Engineer: The target is a polysaccharide deacetylase family protein from Actinomycetes: MLSRTQVAPLLSDFGRRAQDQALHPQQRLDLSAPPVPSSSPTATPSPPNVPAVDCLHVKCVALTFDDGPGPYTASLLATLARHGARATFFVTGQNATYHADLIRQEAAAGHEIGNHSWSHPDLTRLSTRQAHDQLGRTDQAVQASIGRAPTLFRPPYGAQNAAVRAGAARPVILWSVDTQDWKYRDRVKVARTAIAQVRPGDIILMHDIHPTSVAAVPQILTTLKSRGYHFVSVSQLFGGAPLSAGTVYGDNPRAFGRN

The starting design is an 85-residue minibinder: MKEYFRDLMENFDVDAEYPALNMFFFLESFIEWLYSRPDGDEAIASPEFAEFMEAAKRFFTGTGSLRGEFEELQRAFFRFLDTLQ

Structure prediction before any mutation:
Amino acid sequence: MLSRTQVAPLLSDFGRRAQDQALHPQQRLDLSAPPVPSSSPTATPSPPNVPAVDCLHVKCVALTFDDGPGPYTASLLATLARHGARATFFVTGQNATYHADLIRQEAAAGHEIGNHSWSHPDLTRLSTRQAHDQLGRTDQAVQASIGRAPTLFRPPYGAQNAAVRAGAARPVILWSVDTQDWKYRDRVKVARTAIAQVRPGDIILMHDIHPTSVAAVPQILTTLKSRGYHFVSVSQLFGGAPLSAGTVYGDNPRAFGRN
Amino acid sequence: MKEYFRDLMENFDVDAEYPALNMFFFLESFIEWLYSRPDGDEAIASPEFAEFMEAAKRFFTGTGSLRGEFEELQRAFFRFLDTLQ
């Protein structure tokens, strides 16, 4: 006969063992993303036979990752591909330059790429010219890799004001579910937080520069898919409706199933 | 919710990228739901739940066939689930 106090340490041990298994090298080879063409021209083909997702008629959520690409991004791309999920990566220009091949892989897999400044400063503390340079340099780095600049912007720290919004000259994307992954550094707590808070139309904030964040993604995908969610890019979340430059978006309040 | 967890276990892919991680999160979600029920403490005290937990221990600690241990765990889960209203 078991009690809650006897179950708790069993579950804790299962979590530790599951984490150890997830780091096994053999599993990484099976999770490799498909090869991405690295040749010019830079046009990225749309994935064939992927059905359009109408977020007015099915439950949708946008999974978003700030600060990448990084060393864990390739494993994340393999996980997203295996689950048929699309996401949005708000990349820094420094990391996009260093990991140009991962930018191409993100685009080839059909993920959306957004601008997260060049060096991740608080843009509200910069001059208009300095903020413009931060966005412009990142646009150039992404353009060099995939032939187009990001159409979405997320400010570092979520820090923005009227000047930052005007200077962005594109939609400003925040979030409605903060996993606090950067703070917890704990895959179980990160996954639980996302799963407990998500409603249709939400935008989930994570950071693919943390291995615990990437390790949390399979459970988020499995659990929310079993609840009928579709994982889409931020642009898809709004059903292809044009988003307004300088407007701040944290969720889609018109998403199907939101109330 | 009972049928939701039944569907999730029925469709569990033990050959997927991270089977132990996926099973751990399944268990976490299921047990949290179980605790939210008025009969949660009685349910976890049942012999069927004890069998389910022993099968889970073998899945996470066993050196044998992962698929064989998964199938035992799956059967023990359904036996337990069938005791719930």

How does it sit?

Analyst: All structures and outcomes here come from computation, not measurement. Binder helices 2 and 4 lay hydrophobic side chains, including F24, L27, I31 and F60, against a target helix bearing V7, L11 and F14. Salt bridges join binder D41 to target R4 and binder E17 to target R82.

Engineer: What does D41S do, given that the aspartate pairs with target R4?

Analyst: The variant ranks lower, so the starting design remains the running best. Its placement is too uncertain to describe new contacts, but serine cannot form a salt bridge, which may explain the cost.

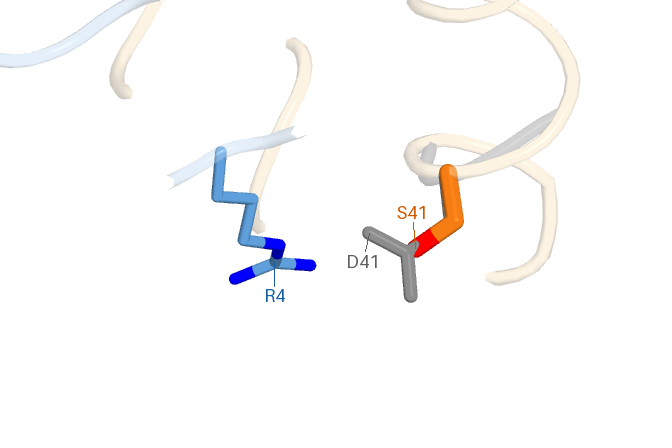
D41S on the earlier pose near target R4, with the old side chain gray, the new one orange and target residues blue. The close-ups each come from a single predicted structure, whose polar contacts are dashed; the text goes by what most predictions agree on, which may be fewer bonds.

Engineer: Binder A16 lies in a loop with no consistent target contact. What about A16K?

Analyst: It ranks about the same and is not kept. The binder shifts, and the lysine only grazes target D101, L102 and Q105, probably too lightly to matter.

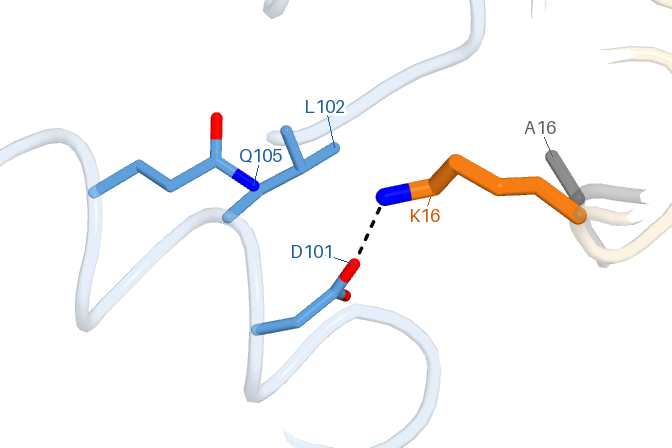
A16K near target D101, L102 and Q105, with the old binder laid onto the new pose.

Engineer: E32R in helix 2 comes with F80L in helix 5. Neither original residue steadily touches the target. How does the pair fare?

Analyst: It is favored by the calculation and becomes the running best. In a shifted pose, binder R32 rests against target Y98 and hydrogen-bonds to its backbone, while binder L80 finds no regular partner. Binder D13 also gains a salt bridge to target R187. The arginine looks the likelier contributor, but this variant does not separate the substitutions.

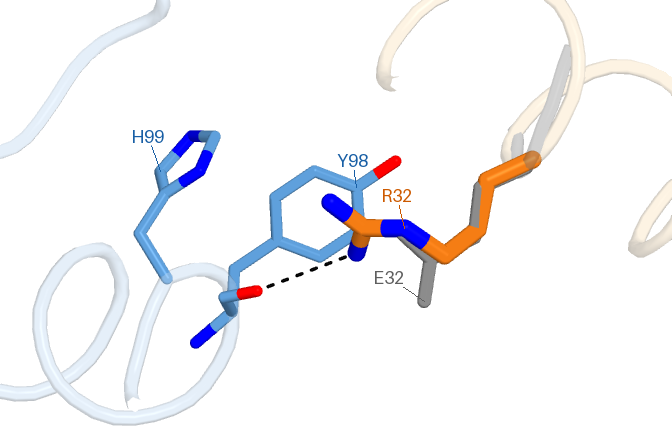
E32R near target Y98 and H99, shown in the new pose.

Engineer: Binder K57, in helix 4, leans on target F14. Does K57Q change anything?

Analyst: The ranking is essentially unchanged, and lysine stays. Glutamine lies against the same ring, suggesting that this contact depends on the side chain's carbons more than its charge.

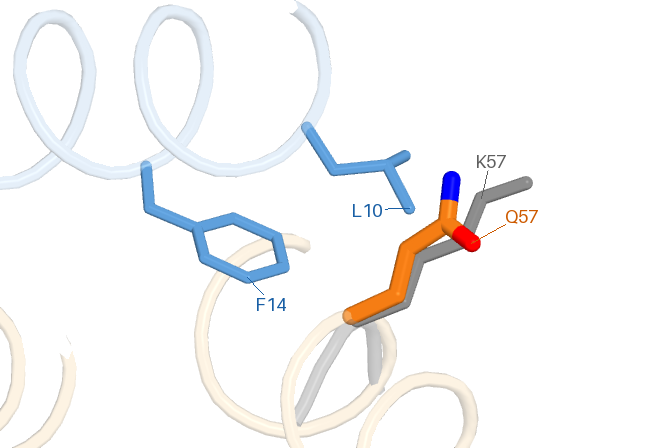
K57Q beside target L10 and F14.

Engineer: In helix 2, binder F25 contacts target P41, P71 and A74. What happens with F25W?

Analyst: This variant is predicted to bind more tightly and is carried forward. Tryptophan keeps target P71 and A74 and reaches D101 and L102, while binder Y4 gains a hydrogen bond to target H99. The larger ring plausibly fills the space between these target helices better.

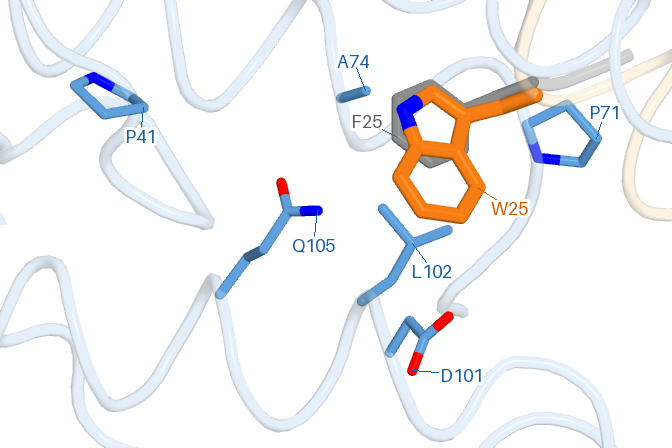
F25W among target P41, P71, A74, D101, L102 and Q105.

Engineer: And W25E, replacing the ring that spans target P71, A74, D101 and L102?

Analyst: It ranks far lower, so tryptophan stays. No reliable pose emerges. A likely explanation is that glutamate gives up the broad surface both aromatic residues offer and would bring negative charge near target D101.

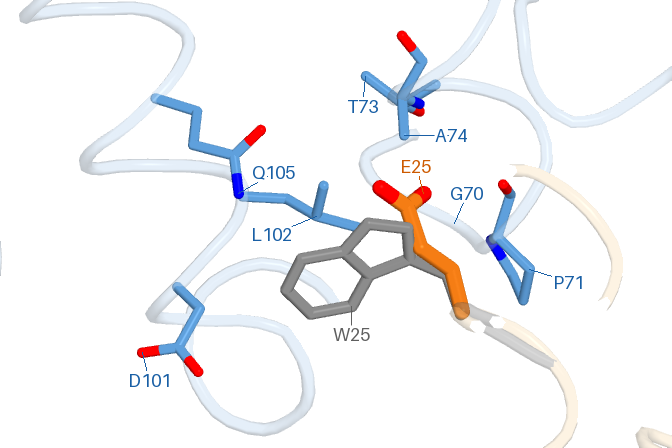
W25E on the earlier pose, near target P71, A74, D101 and L102.

Engineer: Binder R32 lies against target Y98 and bonds to its backbone. How does R32L compare?

Analyst: The calculation strongly disfavors it, and the running best stands. Leucine merely brushes target Y98, and the bond from binder Y4 to target H99 disappears. Leucine's side chain is shorter and cannot donate a hydrogen bond, which probably matters here.

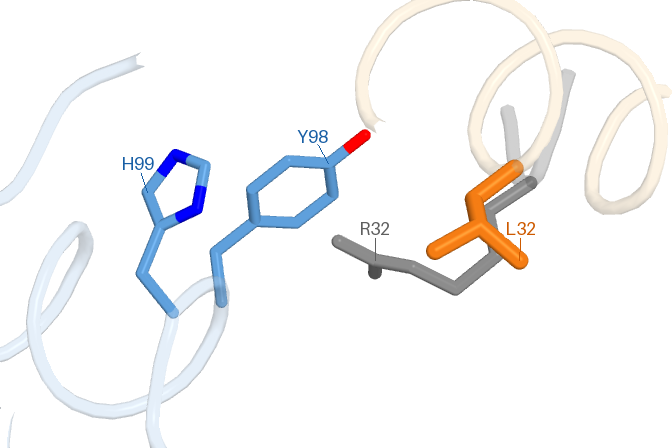
R32L beside target Y98 and H99.

Engineer: What if R32Y replaces that same arginine at target Y98?

Analyst: The variant is predicted to bind much more weakly, so arginine is retained. The binder moves, leaving the tyrosine without a stable contact. Binder F60 picks up target A18 and Q21, but binder M1, Y4 and L8 lose target Y98, H99 and P71, respectively. Arginine's flexible reach and hydrogen-bond donors seem to offer something neither leucine nor tyrosine supplies.

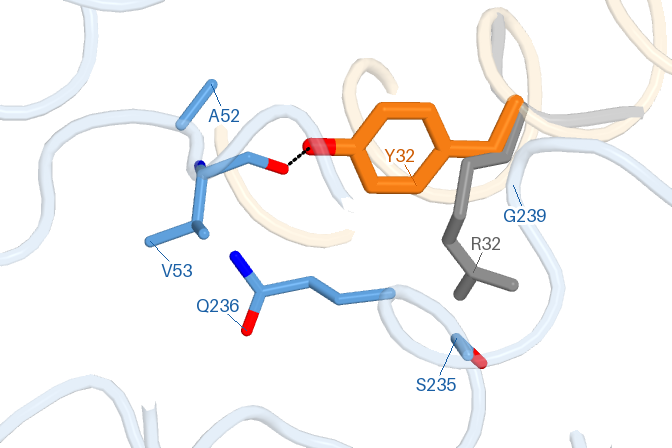
R32Y in the new pose, with target A52, V53, S235, Q236 and G239.

Engineer: Binder Y4, in helix 1, hydrogen-bonds to target H99. What comes of Y4E?

Analyst: It ranks far below the running best and is dropped. Glutamate makes no lasting contact, and binder M1 and L8 come away from target Y98 and P71. The tyrosine may help seat this whole end of the binder.

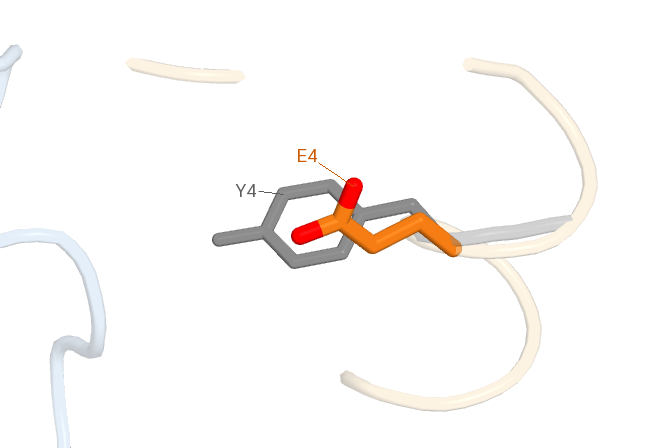
Y4E in the new pose, with no target residue close enough to draw.

Engineer: Farther along helix 1, binder N11 touches target P211. How does N11R do?

Analyst: It is disfavored by the calculation, so asparagine remains. Arginine still meets target P211 but brings its positive charge close to target R185, making repulsion a plausible cause.

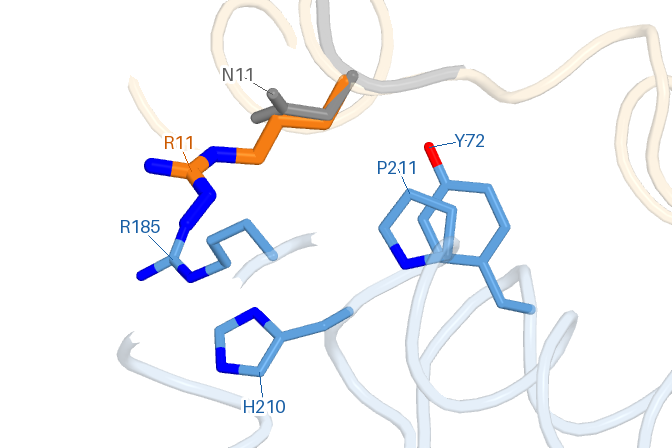
N11R near target Y72, R185, H210 and P211.

Engineer: Binder loop residue Y18 nestles among target A22, P25, S75, A78 and T79. What does Y18F do?

Analyst: It ranks higher and becomes the running best. Phenylalanine contacts target A22, S75, A78 and T79, and binder F24 gains contact with target P41. This largely nonpolar site may prefer a ring without a hydroxyl, which is costly to remove from water.

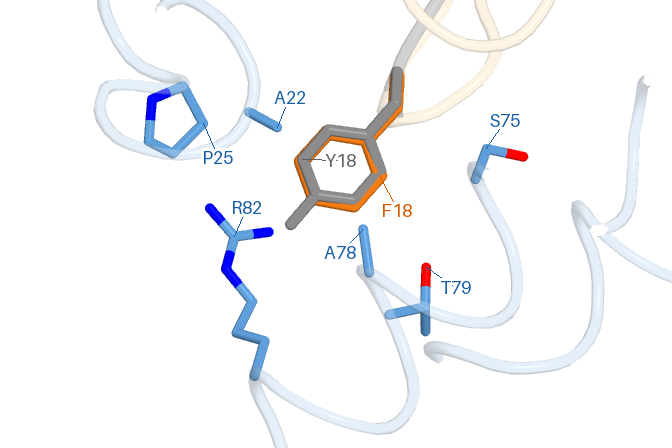
Y18F among target A22, P25, S75, A78, T79 and R82.

Engineer: Binder D13, also in a loop, now only skims target R187, P211 and A215. What about D13S?

Analyst: The variant is predicted to bind more tightly, and the substitution is kept. Serine itself just brushes target P211. Elsewhere, binder E17 and L21 gain contact with target P218 and A74, respectively, and a backbone hydrogen bond links binder F18 with target S75, while binder N22 loses a bond to that residue. A small neutral side chain perhaps lets the loop settle differently.

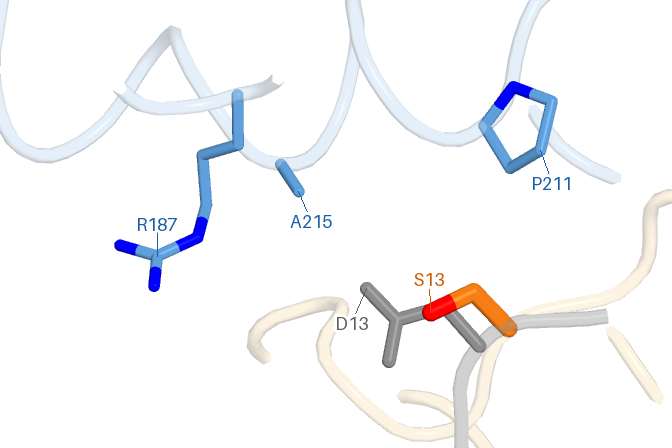
D13S near target R187, P211 and A215.

Engineer: Binder F18 now touches target A22, P25, S75 and A78, with that backbone bond to S75. How does F18V compare?

Analyst: It ranks much lower, so phenylalanine stays. Valine retains only target A22, the pose changes, and binder M1, Y4 and F5 lose their contacts around target Y98 and H99. Valine is probably too short for a site that either aromatic ring can span.

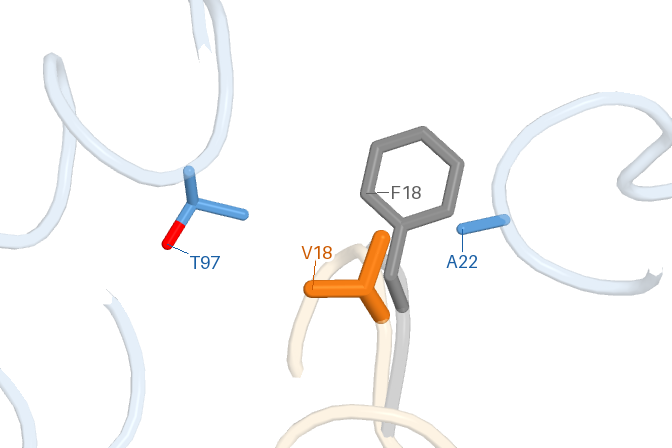
F18V in the new pose, with target A22 and T97.

Engineer: Binder E17 pairs with target R82, hydrogen-bonds to T79 and touches P218, while binder A20 in helix 2 rests on target A18. What happens with E17A and A20S together?

Analyst: The pair is strongly disfavored and is not adopted. Binder A17 has no steady partner, while binder S20 keeps target A18 and hydrogen-bonds to Q21. The binder shifts and again loses contacts at target Y98 and H99. Removing the salt bridge is a reasonable suspect, but neither substitution is tested alone.

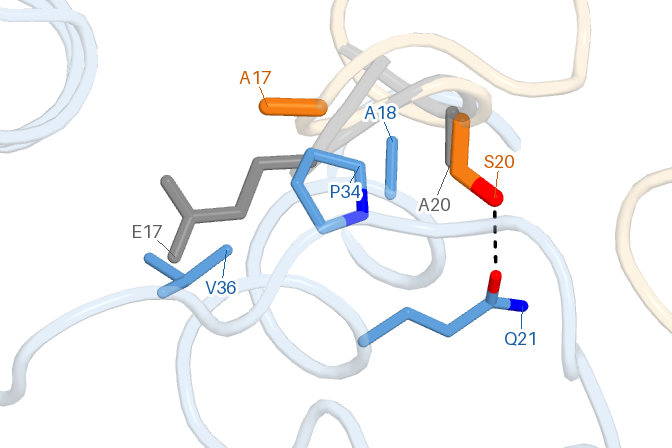
E17A and A20S in the new pose, with target A18, Q21, P34 and V36.

Engineer: Binder S13 grazes target P211, and binder A50 in helix 4 grazes target L2. What of S13K with A50Q?

Analyst: This variant is predicted to bind far more weakly, and neither change is kept. Lysine lies against target T212, glutamine bonds to the backbone of target M1, and binder D15 gains a salt bridge to target R187. However, binder M1, Y4 and F5 lose their hold on target Y98 and H99. Those losses may outweigh the gains, though the contacts do not reveal which substitution is responsible.

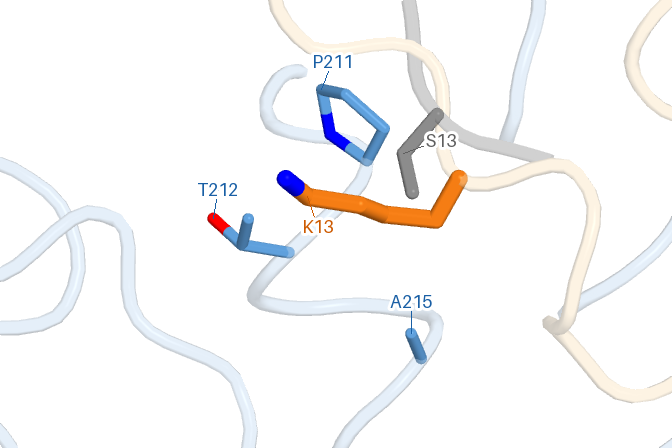
S13K near target P211, T212 and A215.

Engineer: Binder F60, in helix 4, sits against target F14. How does F60A fare?

Analyst: It ranks far lower, leaving the running best unchanged. Alanine still touches target F14, but binder E17 and A20 lose target P218 and A18, and the backbone bond between binder F18 and target S75 goes. The ring's bulk may support the fit well beyond its own neighborhood.

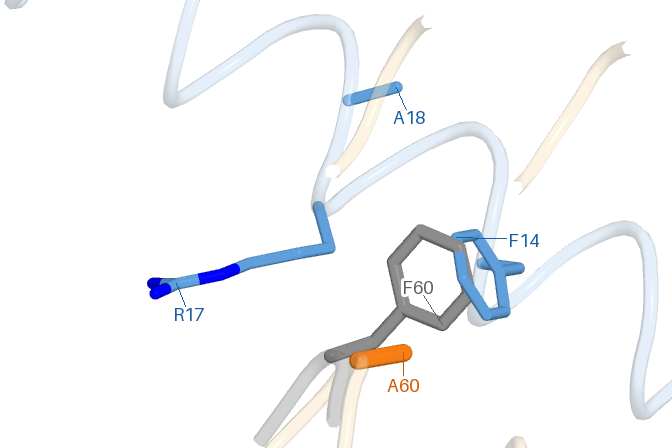
F60A beside target F14, R17 and A18.

Engineer: Which design is best overall?

Analyst: The one carrying D13S, Y18F, F25W, E32R and F80L: MKEYFRDLMENFSVDAEFPALNMFWFLESFIRWLYSRPDGDEAIASPEFAEFMEAAKRFFTGTGSLRGEFEELQRAFFRLLDTLQ

It ranks far higher than the start, and its interface is predicted with confidence.

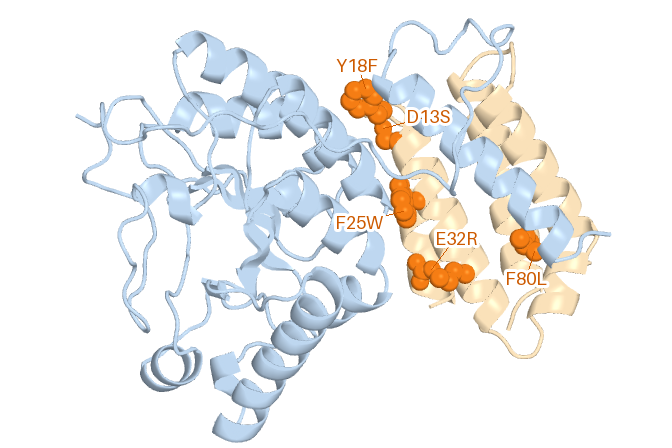
The final complex, with the target pale blue, the binder pale orange and side chains that differ from the start as orange spheres.

Engineer: So what does this target want from a binder?

Analyst: The predictions favor large aromatic side chains at several binder positions: tryptophan at 25 between target P71 and L102, phenylalanine at 18 against target A22 and A78, and phenylalanine at 60 within the hydrophobic face covering target F14.

Around these, they favor specific polar partners: binder R32 for the backbone of target Y98, binder Y4 for target H99, and binder D41 for target R4. Binder E17 opposite target R82 probably belongs here too, although that evidence comes from a paired substitution. At binder position 13, small neutral serine is preferred to aspartate, while positions 16 and 57 tolerate the changes tried.

The calculation disfavors shrinking the binder's rings at 18 and 60, placing glutamate at 4 or 25, exchanging R32 for leucine or tyrosine, and putting arginine at 11 near target R185. Many of the strongly disfavored variants lose contacts around target Y98 and H99, so the predictions favor keeping that patch engaged, even when a substitution offers new contacts elsewhere.